Notebook on an antibody Fv against a transcriptional regulator from Enterobacterales

The target was a transcriptional regulator from Enterobacterales, possibly one domain of it, with this sequence: MTELNLLQTQADKAAALLKTLSHTQRLMILCVLIDKPGTEAGELTRISGLSASATSQHLARMKSEGLIEGIREARFIRYHIKNEAIFAVVQTLKNIYCPGE
The binder was an antibody Fv, a heavy variable domain (H:) paired with a light one (L:), and it began as: VH: EVKLVESGPELKKPGETVKISCKASGFIFTIFLMNWVKQAPGKGLKWMGWIDTNTGKPTYADDFKGRFAFSLETSASTAYLQINNLKNEDTATYFCARGFKPTMSLDYWGQGTTLTVSS VL: DIVMTQAPATLSVTPGDRVSLSCRASQSVTHDLYWYQQKSHESPRLLLKYGSSPESGIPSRFSGSGSGSDFTLTINSVEPEDVGMYYCQNYKDGIITFGGGTKLEIK

Here is the predicted structure of the unmutated complex.
Amino acid sequence: MTELNLLQTQADKAAALLKTLSHTQRLMILCVLIDKPGTEAGELTRISGLSASATSQHLARMKSEGLIEGIREARFIRYHIKNEAIFAVVQTLKNIYCPGE
Amino acid sequence: EVKLVESGPELKKPGETVKISCKASGFIFTIFLMNWVKQAPGKGLKWMGWIDTNTGKPTYADDFKGRFAFSLETSASTAYLQINNLKNEDTATYFCARGFKPTMSLDYWGQGTTLTVSS
Amino acid sequence: DIVMTQAPATLSVTPGDRVSLSCRASQSVTHDLYWYQQKSHESPRLLLKYGSSPESGIPSRFSGSGSGSDFTLTINSVEPEDVGMYYCQNYKDGIITFGGGTKLEIK
């Protein structure tokens, strides 16, 4: 009984994480951050092909959910993946769908 | 709970070989760099290098190219440090420490393995 | 290679003192600077990331400042359990470098 309740709690956390990943543009941003930790917001916008507004909204959402962190460096904010599970899942997806690069 | 548990103390003679293990638990083993750090008695921390736990590719600091080898047993979530042709100056405590790839900080450390090399 | 210089080598203080430990890099390391505490007979413990961001569970009396090549670890009010060695660490171009350490002791 207690073990089943713990399993459900952990499954809920995993499902919430996967729901956040269920978006093409957020996956693209995270893939960039795996290859180039500390990429600043302007470069993320250029690489993703998103508007600056859309990129900012995705970054703000992922930051508020504790998935990434932003470090201010002068007039730039540089982003790093913070969540270990997100890193592992996105790395796995990257290896499956983007072999060799 | 994140844990890195190293193998026990070693007493060796010059010319011998030692293999120190670092068993990981409580985290996803394959998303880290496993670092090895040497601390000679009364001295500071000296980075020896790391092994990428995803690819198995080692990187050695210049002073540790040669007699030192890093390896993995991924199925057991274990990293190894092997030191060949032991010398007296290899007497030290050897730490394993994990580094989350995006940060390059060493956030969890093993308890250290004391190696004594004497005739 | 980057040289990390820590000062002072030894710092003797009274509990409650505000203390500052210096770490200087021979080249700019931007924000790739980390601080560690090592108590006697223990493993090092990560205190601060990126020069200033505390690791989870680190007491609020520990703070960091600086960027580029000059960094400072500040302990706002030293406690007896803070005795030990303090190391800074940099990462650049695939190389991790530690400073020589600062020994903090209580009078």
């Amino acid at each position: 009984m207690t073990e089943l309740n713990l399993l459900q709690t952990q499954a809920d956390k995993a499902a919430a994480l996967l729901k956040t990943l269920s978006h093409t543009q957020r996956l693209m941003i995270l893939c960039v951050l795996i290859d180039k930790p500390g990429t600043e917001a302007g470069e993320l916008t250029r690489i993703s092909g998103l508007s600056a507004s859309a990129t900012s909204q995705h970054l703000a959402r992922m930051k508020s959910e504790g998935l990434i962190e932003g470090i201010r460096e002068a007039r730039f904010i540089r982003y790093h993946i913070k969540n270990e599970a997100i890193f592992a899942v996105v790395q796995t997806l990257k290896n499956i769908y983007c072999p060799g690069e | 709970e994140v844990k890195l548990v190293e193998s026990g103390p070693e007493l060796k003679k010059p010319g011998e070989t030692v293999k120190i293990s670092c068993k990981a638990s409580g985290f996803i083993f394959t998303i880290f760099l496993m670092n090895w750090v040497k601390q000679a008695p009364g001295k500071g921390l000296k980075w020896m290098g790391w092994i990428d736990t995803n690819t198995g590719k080692p990187t050695y600091a210049d002073d540790f190219k040669g007699r030192f080898a890093f390896s993995l047993e991924t199925s057991a979530s274990t990293a190894y440090l092997q030191i060949n042709n032991l010398k007296n100056e290899d007497t030290a405590t050897y730490f394993c420490a994990r580094g989350f790839k995006p940060t390059m900080s060493l956030d969890y450390w093993g308890q250290g393995t004391t190696l004594t090399v004497s005739s | 290679d980057i040289v990390m210089t820590q000062a002072p080598a030894t710092l003797s203080v009274t509990p409650g003192d505000r203390v500052s430990l210096s770490c200087r890099a021979s080249q700019s390391v931007t924000h790739d600077l980390y601080w560690y505490q090592q108590k006697s007979h223990e493993s090092p413990r990560l205190l601060l990331k990126y020069g200033s961001s505390p690791e989870s569970g680190i007491p609020s009396r520990f703070s960091g400042s600086g960027s580029g090549s000059d960094f400072t670890l500040t302990i706002n009010s030293v406690e007896p359990e803070d005795v030990g060695m303090y190391y800074c660490q940099n990462y650049k171009d695939g190389i991790i470098t530690f400073g020589g350490g600062t020994k903090l002791e209580i009078k």

Every structure and every outcome below was computed, not measured: they are what a structure prediction model expects, and real binding may differ. Residues are numbered sequentially along each chain, so antibody numbering schemes do not apply. Binder residues carry H: or L:, and the target's residues are called target residues.

The site combined a helix (target E84, A85, F87, A88, Q91), neighboring strands (target I71, R72, E73, R78, H80, I81) and loops (target P37, K82, N83). It offered greasy patches edged with charge. In the starting model, H:I28 and H:I31 of CDR-H1 lay against the helix, H:I31 touching target E84, F87 and A88. In CDR-H3, H:F100 touched target I81, K82, E84 and F87, H:K101 touched target F87, and H:P102 touched target I81 and F87. H:R98 formed a salt bridge with target E84, while H:D107 sat near that same acid with a like charge. On the light chain, L:T30 (CDR-L1) met target E73, and L:Y50 (CDR-L2) touched target E69, I71 and H80 and hydrogen-bonded to E69.

Trial 1 combined H:P102->G, L:T30->N and L:Y50->T. The triple variant was expected to be a weaker binder, so the starting design stayed the working design. H:P102 had rested on target I81 and F87, L:T30 on target E73, and L:Y50 on target E69, I71 and H80. The variant's pose was too uncertain to read new contacts. Glycine and threonine offer less nonpolar surface than proline and tyrosine, which may have contributed, but the three effects could not be separated.

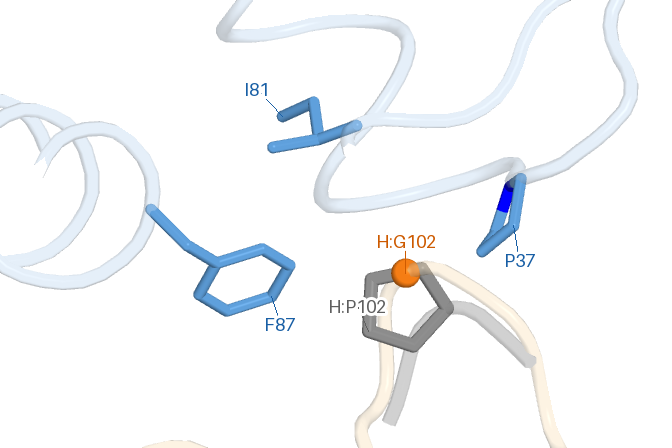
Close-up of H:P102->G, with the old side chain gray, the new one orange, and target P37, I81 and F87 blue. Only one of the repeated predictions is pictured each time, with dashes for its possible hydrogen bonds; some don't hold up in repeat predictions, and the text doesn't count them.

Trial 2 combined H:D107->S, L:T30->N and L:Y50->W. It too was expected to be a weaker binder, and the working design was kept. H:D107 had sat close to target E84, acid near acid, so serine removed a probable repulsion; any benefit did not carry the set. L:Y50 had held target E69 through a hydrogen bond, and tryptophan, though aromatic, lacks tyrosine's hydroxyl. That loss may have mattered, but the model placed the variant without confidence and the blame stayed shared.

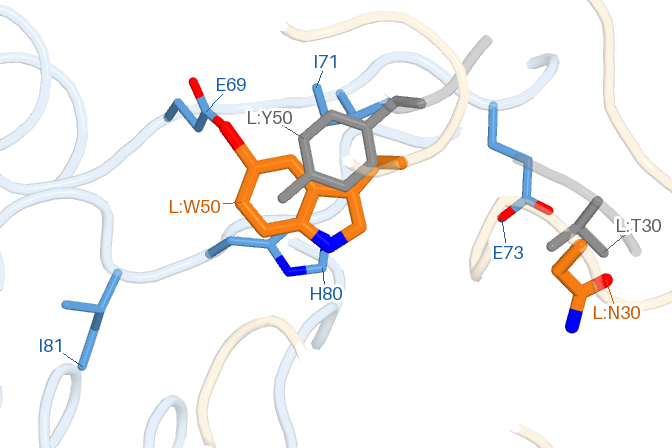
Close-up of L:Y50->W and L:T30->N, with target E69, I71, E73, H80 and I81 drawn.

Trial 3 made one mutation in CDR-H3, H:M104->S. It was expected to bind about as well as before, and the working design did not change. Neither methionine nor serine had a steady contact with the target, which fits the flat result. Elsewhere, L:H31 gained a hydrogen bond to target H80 and H:I28 lost its contact with target A88.

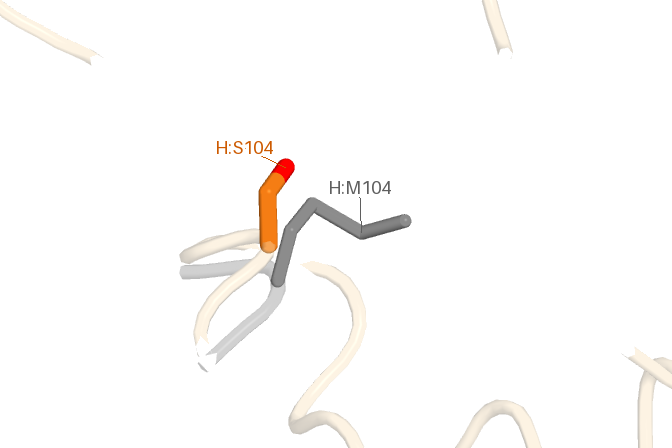
Close-up of H:M104->S, with no target residue close enough to be drawn.

Trial 4 made H:G99->M, also in CDR-H3. This variant was expected to be a stronger binder and became the working design. Neither glycine nor methionine touched the target steadily, and the one listed change was a loss, H:I28 from target A88. The contacts therefore did not explain the predicted gain. Methionine's larger side chain may have steadied the loop from within the antibody, though that is only an inference.

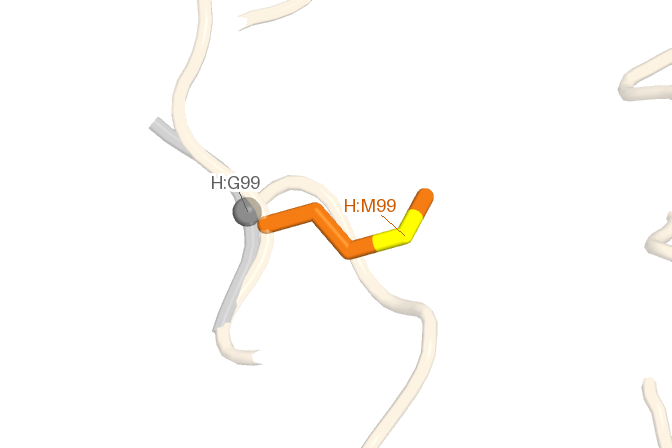
Close-up of H:G99->M, with no target residue close enough to be drawn.

Trial 5 combined H:I31->S, H:P102->Y and L:Y50->R. The set was expected to be a far weaker binder and was not carried forward. H:I31 had covered target E84, F87 and A88; H:P102 had touched target I81 and F87, with its backbone hydrogen-bonded to target H80; L:Y50 had bonded to target E69 and touched E69, I71 and H80. No trustworthy pose came back for the variant. Putting polar serine against the greasy helix face was one plausible cost, but no single mutation could be held responsible.

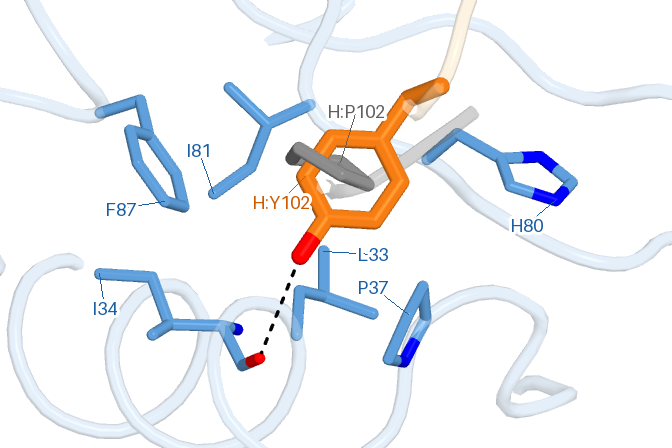
Close-up of H:P102->Y, with target L33, I34, P37, H80, I81 and F87 drawn.

Trial 6 combined H:I31->V, L:H31->I and L:S53->I. Together they were expected to make a stronger binder, and all three entered the working design. H:V31 kept its predecessor's contacts with target E84, F87 and A88. L:H31 had touched and hydrogen-bonded to target E73; L:I31 gave up that bond but reached target I71, E73 and R78. L:S53 had only grazed target I71, and L:I53 rested on it properly. H:I28 also gained contacts with target E84 and A85 and a hydrogen bond from its backbone to E84, while L:Y50 lost its bond to target E69. More nonpolar surface around target I71 probably helped, though the trial did not say which mutation mattered most.

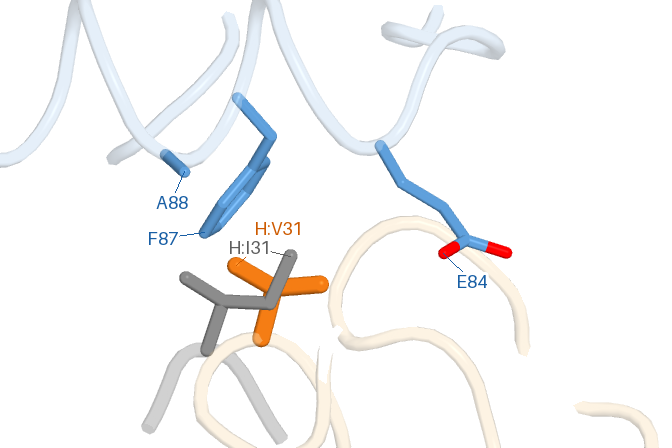
Close-up of H:I31->V, with target E84, F87 and A88 drawn.

Trial 7 made L:I31->E in CDR-L1. The variant was expected to be a far weaker binder, and the working design kept L:I31. Isoleucine had touched target I71, E73 and R78. Glutamate kept R78 and hydrogen-bonded to target H80, but lost I71 and E73, and neighboring L:D32 lost its salt bridge with target R78. A second acid beside L:D32, in a spot that also faces target E73, was a likely source of repulsion.

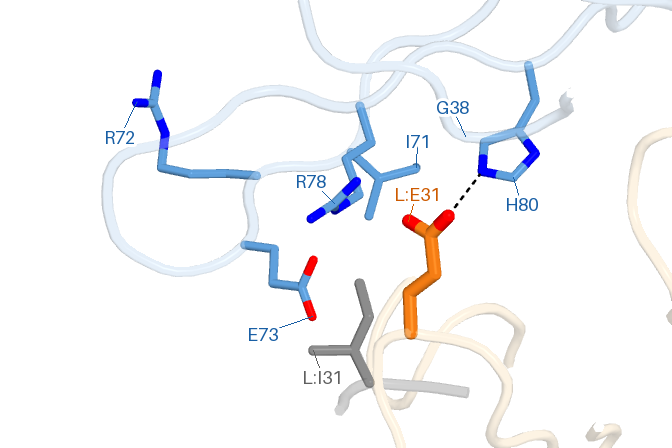
Close-up of L:I31->E, with target G38, I71, R72, E73, R78 and H80 drawn.

Trial 8 tried L:I31->P at the same place. This was again expected to be a far weaker binder, and isoleucine stayed. Proline kept only a marginal touch on target E73. The L:D32 salt bridge with target R78 disappeared, as did the contact of L:I53 with target I71. Proline is nonpolar but smaller and more rigid, so it probably could not cover the same surface.

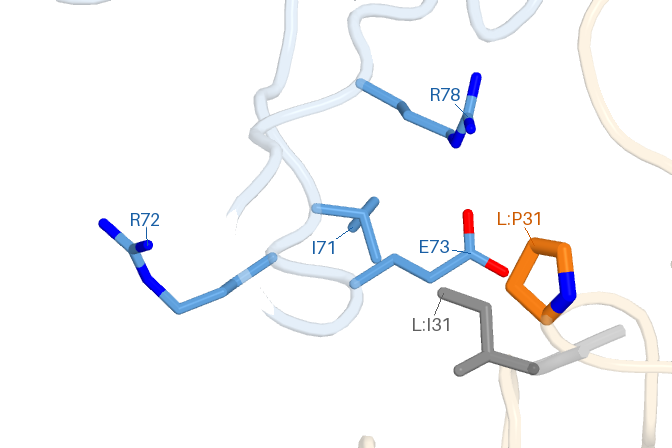
Close-up of L:I31->P, with target I71, R72, E73 and R78 drawn.

Trial 9 made H:F100->Y in CDR-H3. It was expected to be a weaker binder, and H:F100 remained. Phenylalanine had touched target K82, E84 and F87. Tyrosine kept all three, added target N83, and its side chain hydrogen-bonded to the backbone of target I81 and N83. The contacts alone did not explain the result; burying a polar hydroxyl may have cost more than the bonds returned.

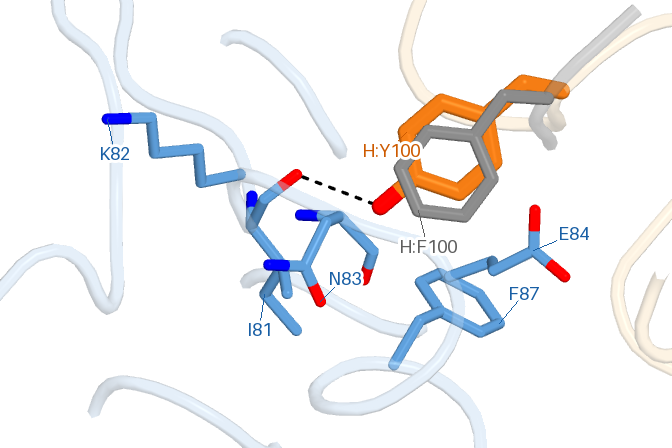
Close-up of H:F100->Y, with target I81, K82, N83, E84 and F87 drawn.

Trial 10 put an acid there, H:F100->D. The variant was expected to be a far weaker binder and was dropped. It removed the aromatic ring that had met target K82, E84 and F87, and no reliable pose replaced it. A negative charge close to target E84 would be expected to repel, and aspartate offers little to greasy F87.

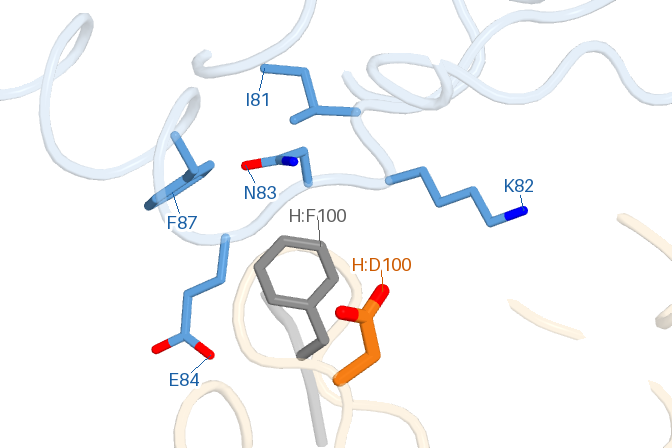
Close-up of H:F100->D, with target I81, K82, N83, E84 and F87 drawn.

Trial 11 combined H:K101->A, L:Y50->N and L:I53->Y. The set was expected to be a far weaker binder, and the working design stood. H:K101 had touched target F87; H:A101 had no steady contact. L:Y50 had touched target I71 and H80, and L:N50 kept only I71. L:Y53 still met target I71, as L:I53 had. The H:R98 salt bridge with target E84 was lost as well. Shorter side chains at H:101 and L:50 probably left surface uncovered, but the shares could not be divided.

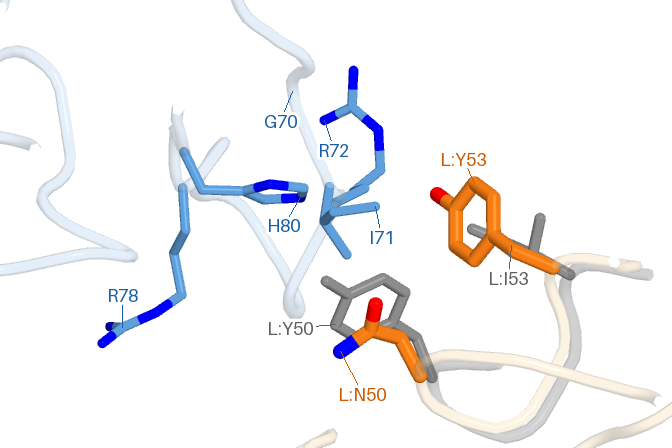
Close-up of L:Y50->N and L:I53->Y, with target G70, I71, R72, R78 and H80 drawn.

Trial 12 made H:S105->Y in CDR-H3. It was expected to be a stronger binder and became the working design. Neither serine nor tyrosine had a steady target contact, and H:R98 lost its salt bridge with target E84, so the contacts again left the predicted gain unexplained. The bulky aromatic ring may have supported the loop from inside the antibody.

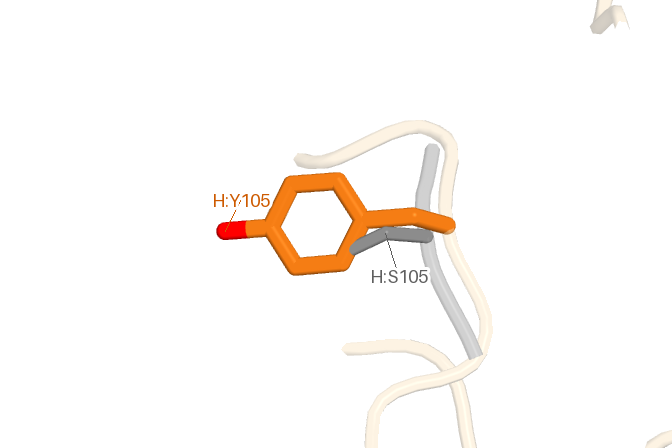
Close-up of H:S105->Y, with no target residue close enough to be drawn.

Trial 13 returned to H:100 with H:F100->W. This was expected to be a far weaker binder, and phenylalanine was retained. Tryptophan kept target K82, E84 and F87, added I81 and N83, and its side chain hydrogen-bonded to the backbone of I81. More contacts did not mean a better prediction. The larger ring may simply have been too big for the space.

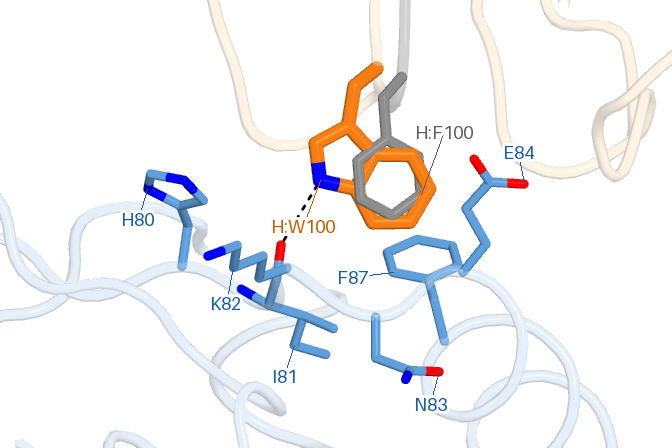
Close-up of H:F100->W, with target H80, I81, K82, N83, E84 and F87 drawn.

Trial 14 combined H:F27->Y, H:F32->L and H:P102->R. It was expected to be a far weaker binder and was set aside. H:F27 had been at the edge of target E84, H:F32 had rested against E84, and H:P102 had touched target P37, H80, I81 and F87. The variant could not be placed reliably. A long charged arginine suits that mostly nonpolar patch poorly, which may be part of the answer, though the mutations were not tested apart.

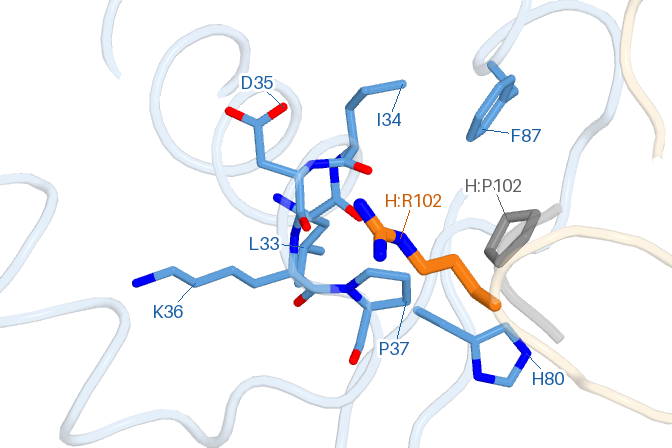
Close-up of H:P102->R, laid onto the earlier design's pose, with target L33, I34, D35, K36, P37, H80 and F87 drawn.

Trial 15 combined H:P102->A, L:G51->A and L:I95->R. It was expected to bind about equally well, so the working design was unchanged. H:A102 kept target I81 and F87, lost its packing on P37 and H80, and gained a backbone hydrogen bond to H80. H:M104 moved onto target P37 and H80, perhaps making up the difference. Neither light-chain position had a steady target contact before or after.

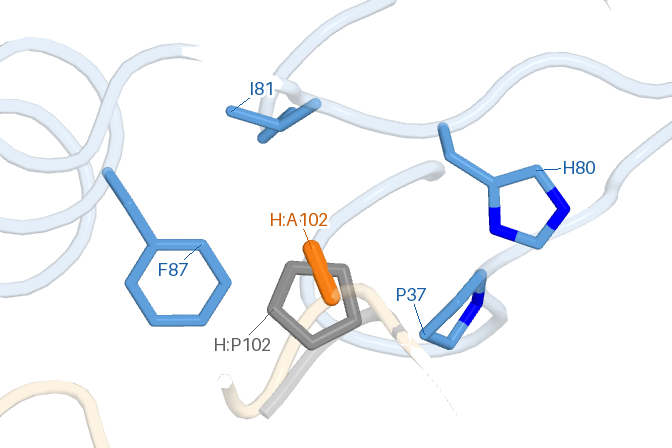
Close-up of H:P102->A, with target P37, H80, I81 and F87 drawn.

Trial 16 made L:Y50->I in CDR-L2. The variant was expected to be a far weaker binder, and tyrosine stayed. Both side chains touched target I71, so the listed contacts did not account for so large a drop. Isoleucine lacks the aromatic ring and the hydroxyl, and one or both probably mattered.

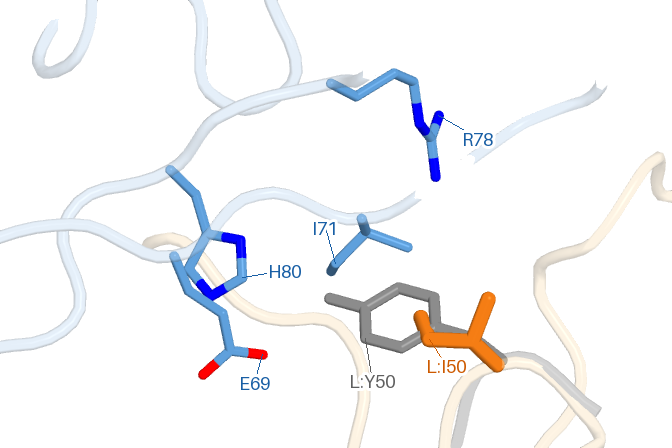
Close-up of L:Y50->I, with target E69, I71, R78 and H80 drawn.

Trial 17 tested H:P102->A alone. It was expected to be neither stronger nor weaker, and proline was kept. The contacts shifted as they had in trial 15: a backbone hydrogen bond to target H80 appeared, and H:M104 covered target P37 and H80. Alanine, small and nonpolar like proline, seemed an adequate stand-in.

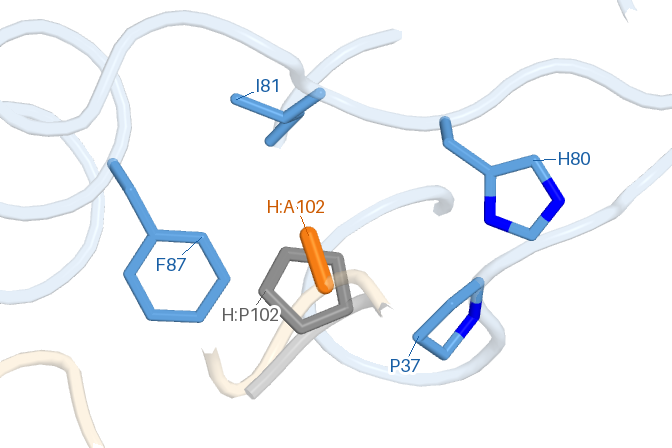
Close-up of H:P102->A alone, with target P37, H80, I81 and F87 drawn.

Trial 18 combined H:F100->S, H:K101->Q and L:T30->G. The set was expected to be a far weaker binder and was not adopted. H:F100 had met target K82, E84 and F87, H:K101 had met F87, and L:T30 had met E73; none could be placed confidently afterward. Losing the phenylalanine ring was a likely contributor, given the earlier single mutations there, but the other two may have added to the damage.

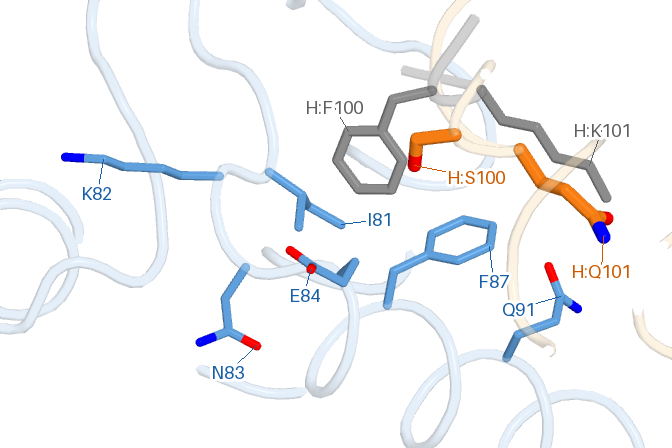
Close-up of H:F100->S and H:K101->Q, with target I81, K82, N83, E84, F87 and Q91 drawn.

The best design was therefore the one from trial 12, carrying H:I31->V, H:G99->M, H:S105->Y, L:H31->I and L:S53->I. It was expected to be a far stronger binder than the start, and its sequence is: VH: EVKLVESGPELKKPGETVKISCKASGFIFTVFLMNWVKQAPGKGLKWMGWIDTNTGKPTYADDFKGRFAFSLETSASTAYLQINNLKNEDTATYFCARMFKPTMYLDYWGQGTTLTVSS VL: DIVMTQAPATLSVTPGDRVSLSCRASQSVTIDLYWYQQKSHESPRLLLKYGSIPESGIPSRFSGSGSGSDFTLTINSVEPEDVGMYYCQNYKDGIITFGGGTKLEIK

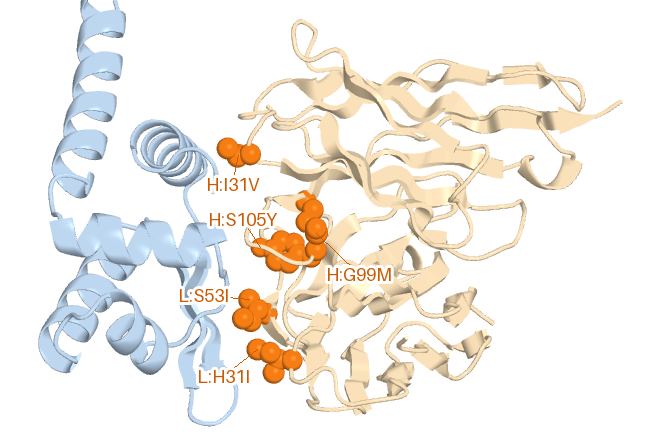
The whole final complex, with the target pale blue, the binder pale orange, and the side chains that differ from the start shown as orange spheres.

Taken together, the predictions favored a binder that lays nonpolar side chains on the target's helix and strands and keeps its charges for matching partners. The firmest lesson was at H:100, against target K82, E84 and F87: phenylalanine was preferred, and tyrosine, tryptophan and aspartate each fell short alone, the first two despite extra contacts. L:31, near target E73, favored isoleucine over glutamate or proline; its advantage over histidine came only within a group. L:50, on target I71, favored tyrosine: isoleucine alone was predicted to do much worse, and the other replacements fell short only in company.

H:102 seemed to want something small and nonpolar beside target P37, H80, I81 and F87. Proline and alanine were predicted to be about equivalent, while glycine, tyrosine and arginine appeared only in losing sets. At H:31, valine or isoleucine suited target F87 and A88, with serine doubtful. H:K101 and L:T30 were best left alone, though neither was tested singly. L:D32 paired with target R78, and that salt bridge vanished in both losing L:31 trials, so it looked worth protecting. The H:R98 salt bridge with target E84 looked less essential, since a design predicted to be stronger lost it.

Finally, H:M99 and H:Y105 were predicted to help without steady target contacts, so residues behind the interface deserve attention too. The things to avoid were new acids near target E73 or E84, and the assumption that more contacts must mean stronger predicted binding.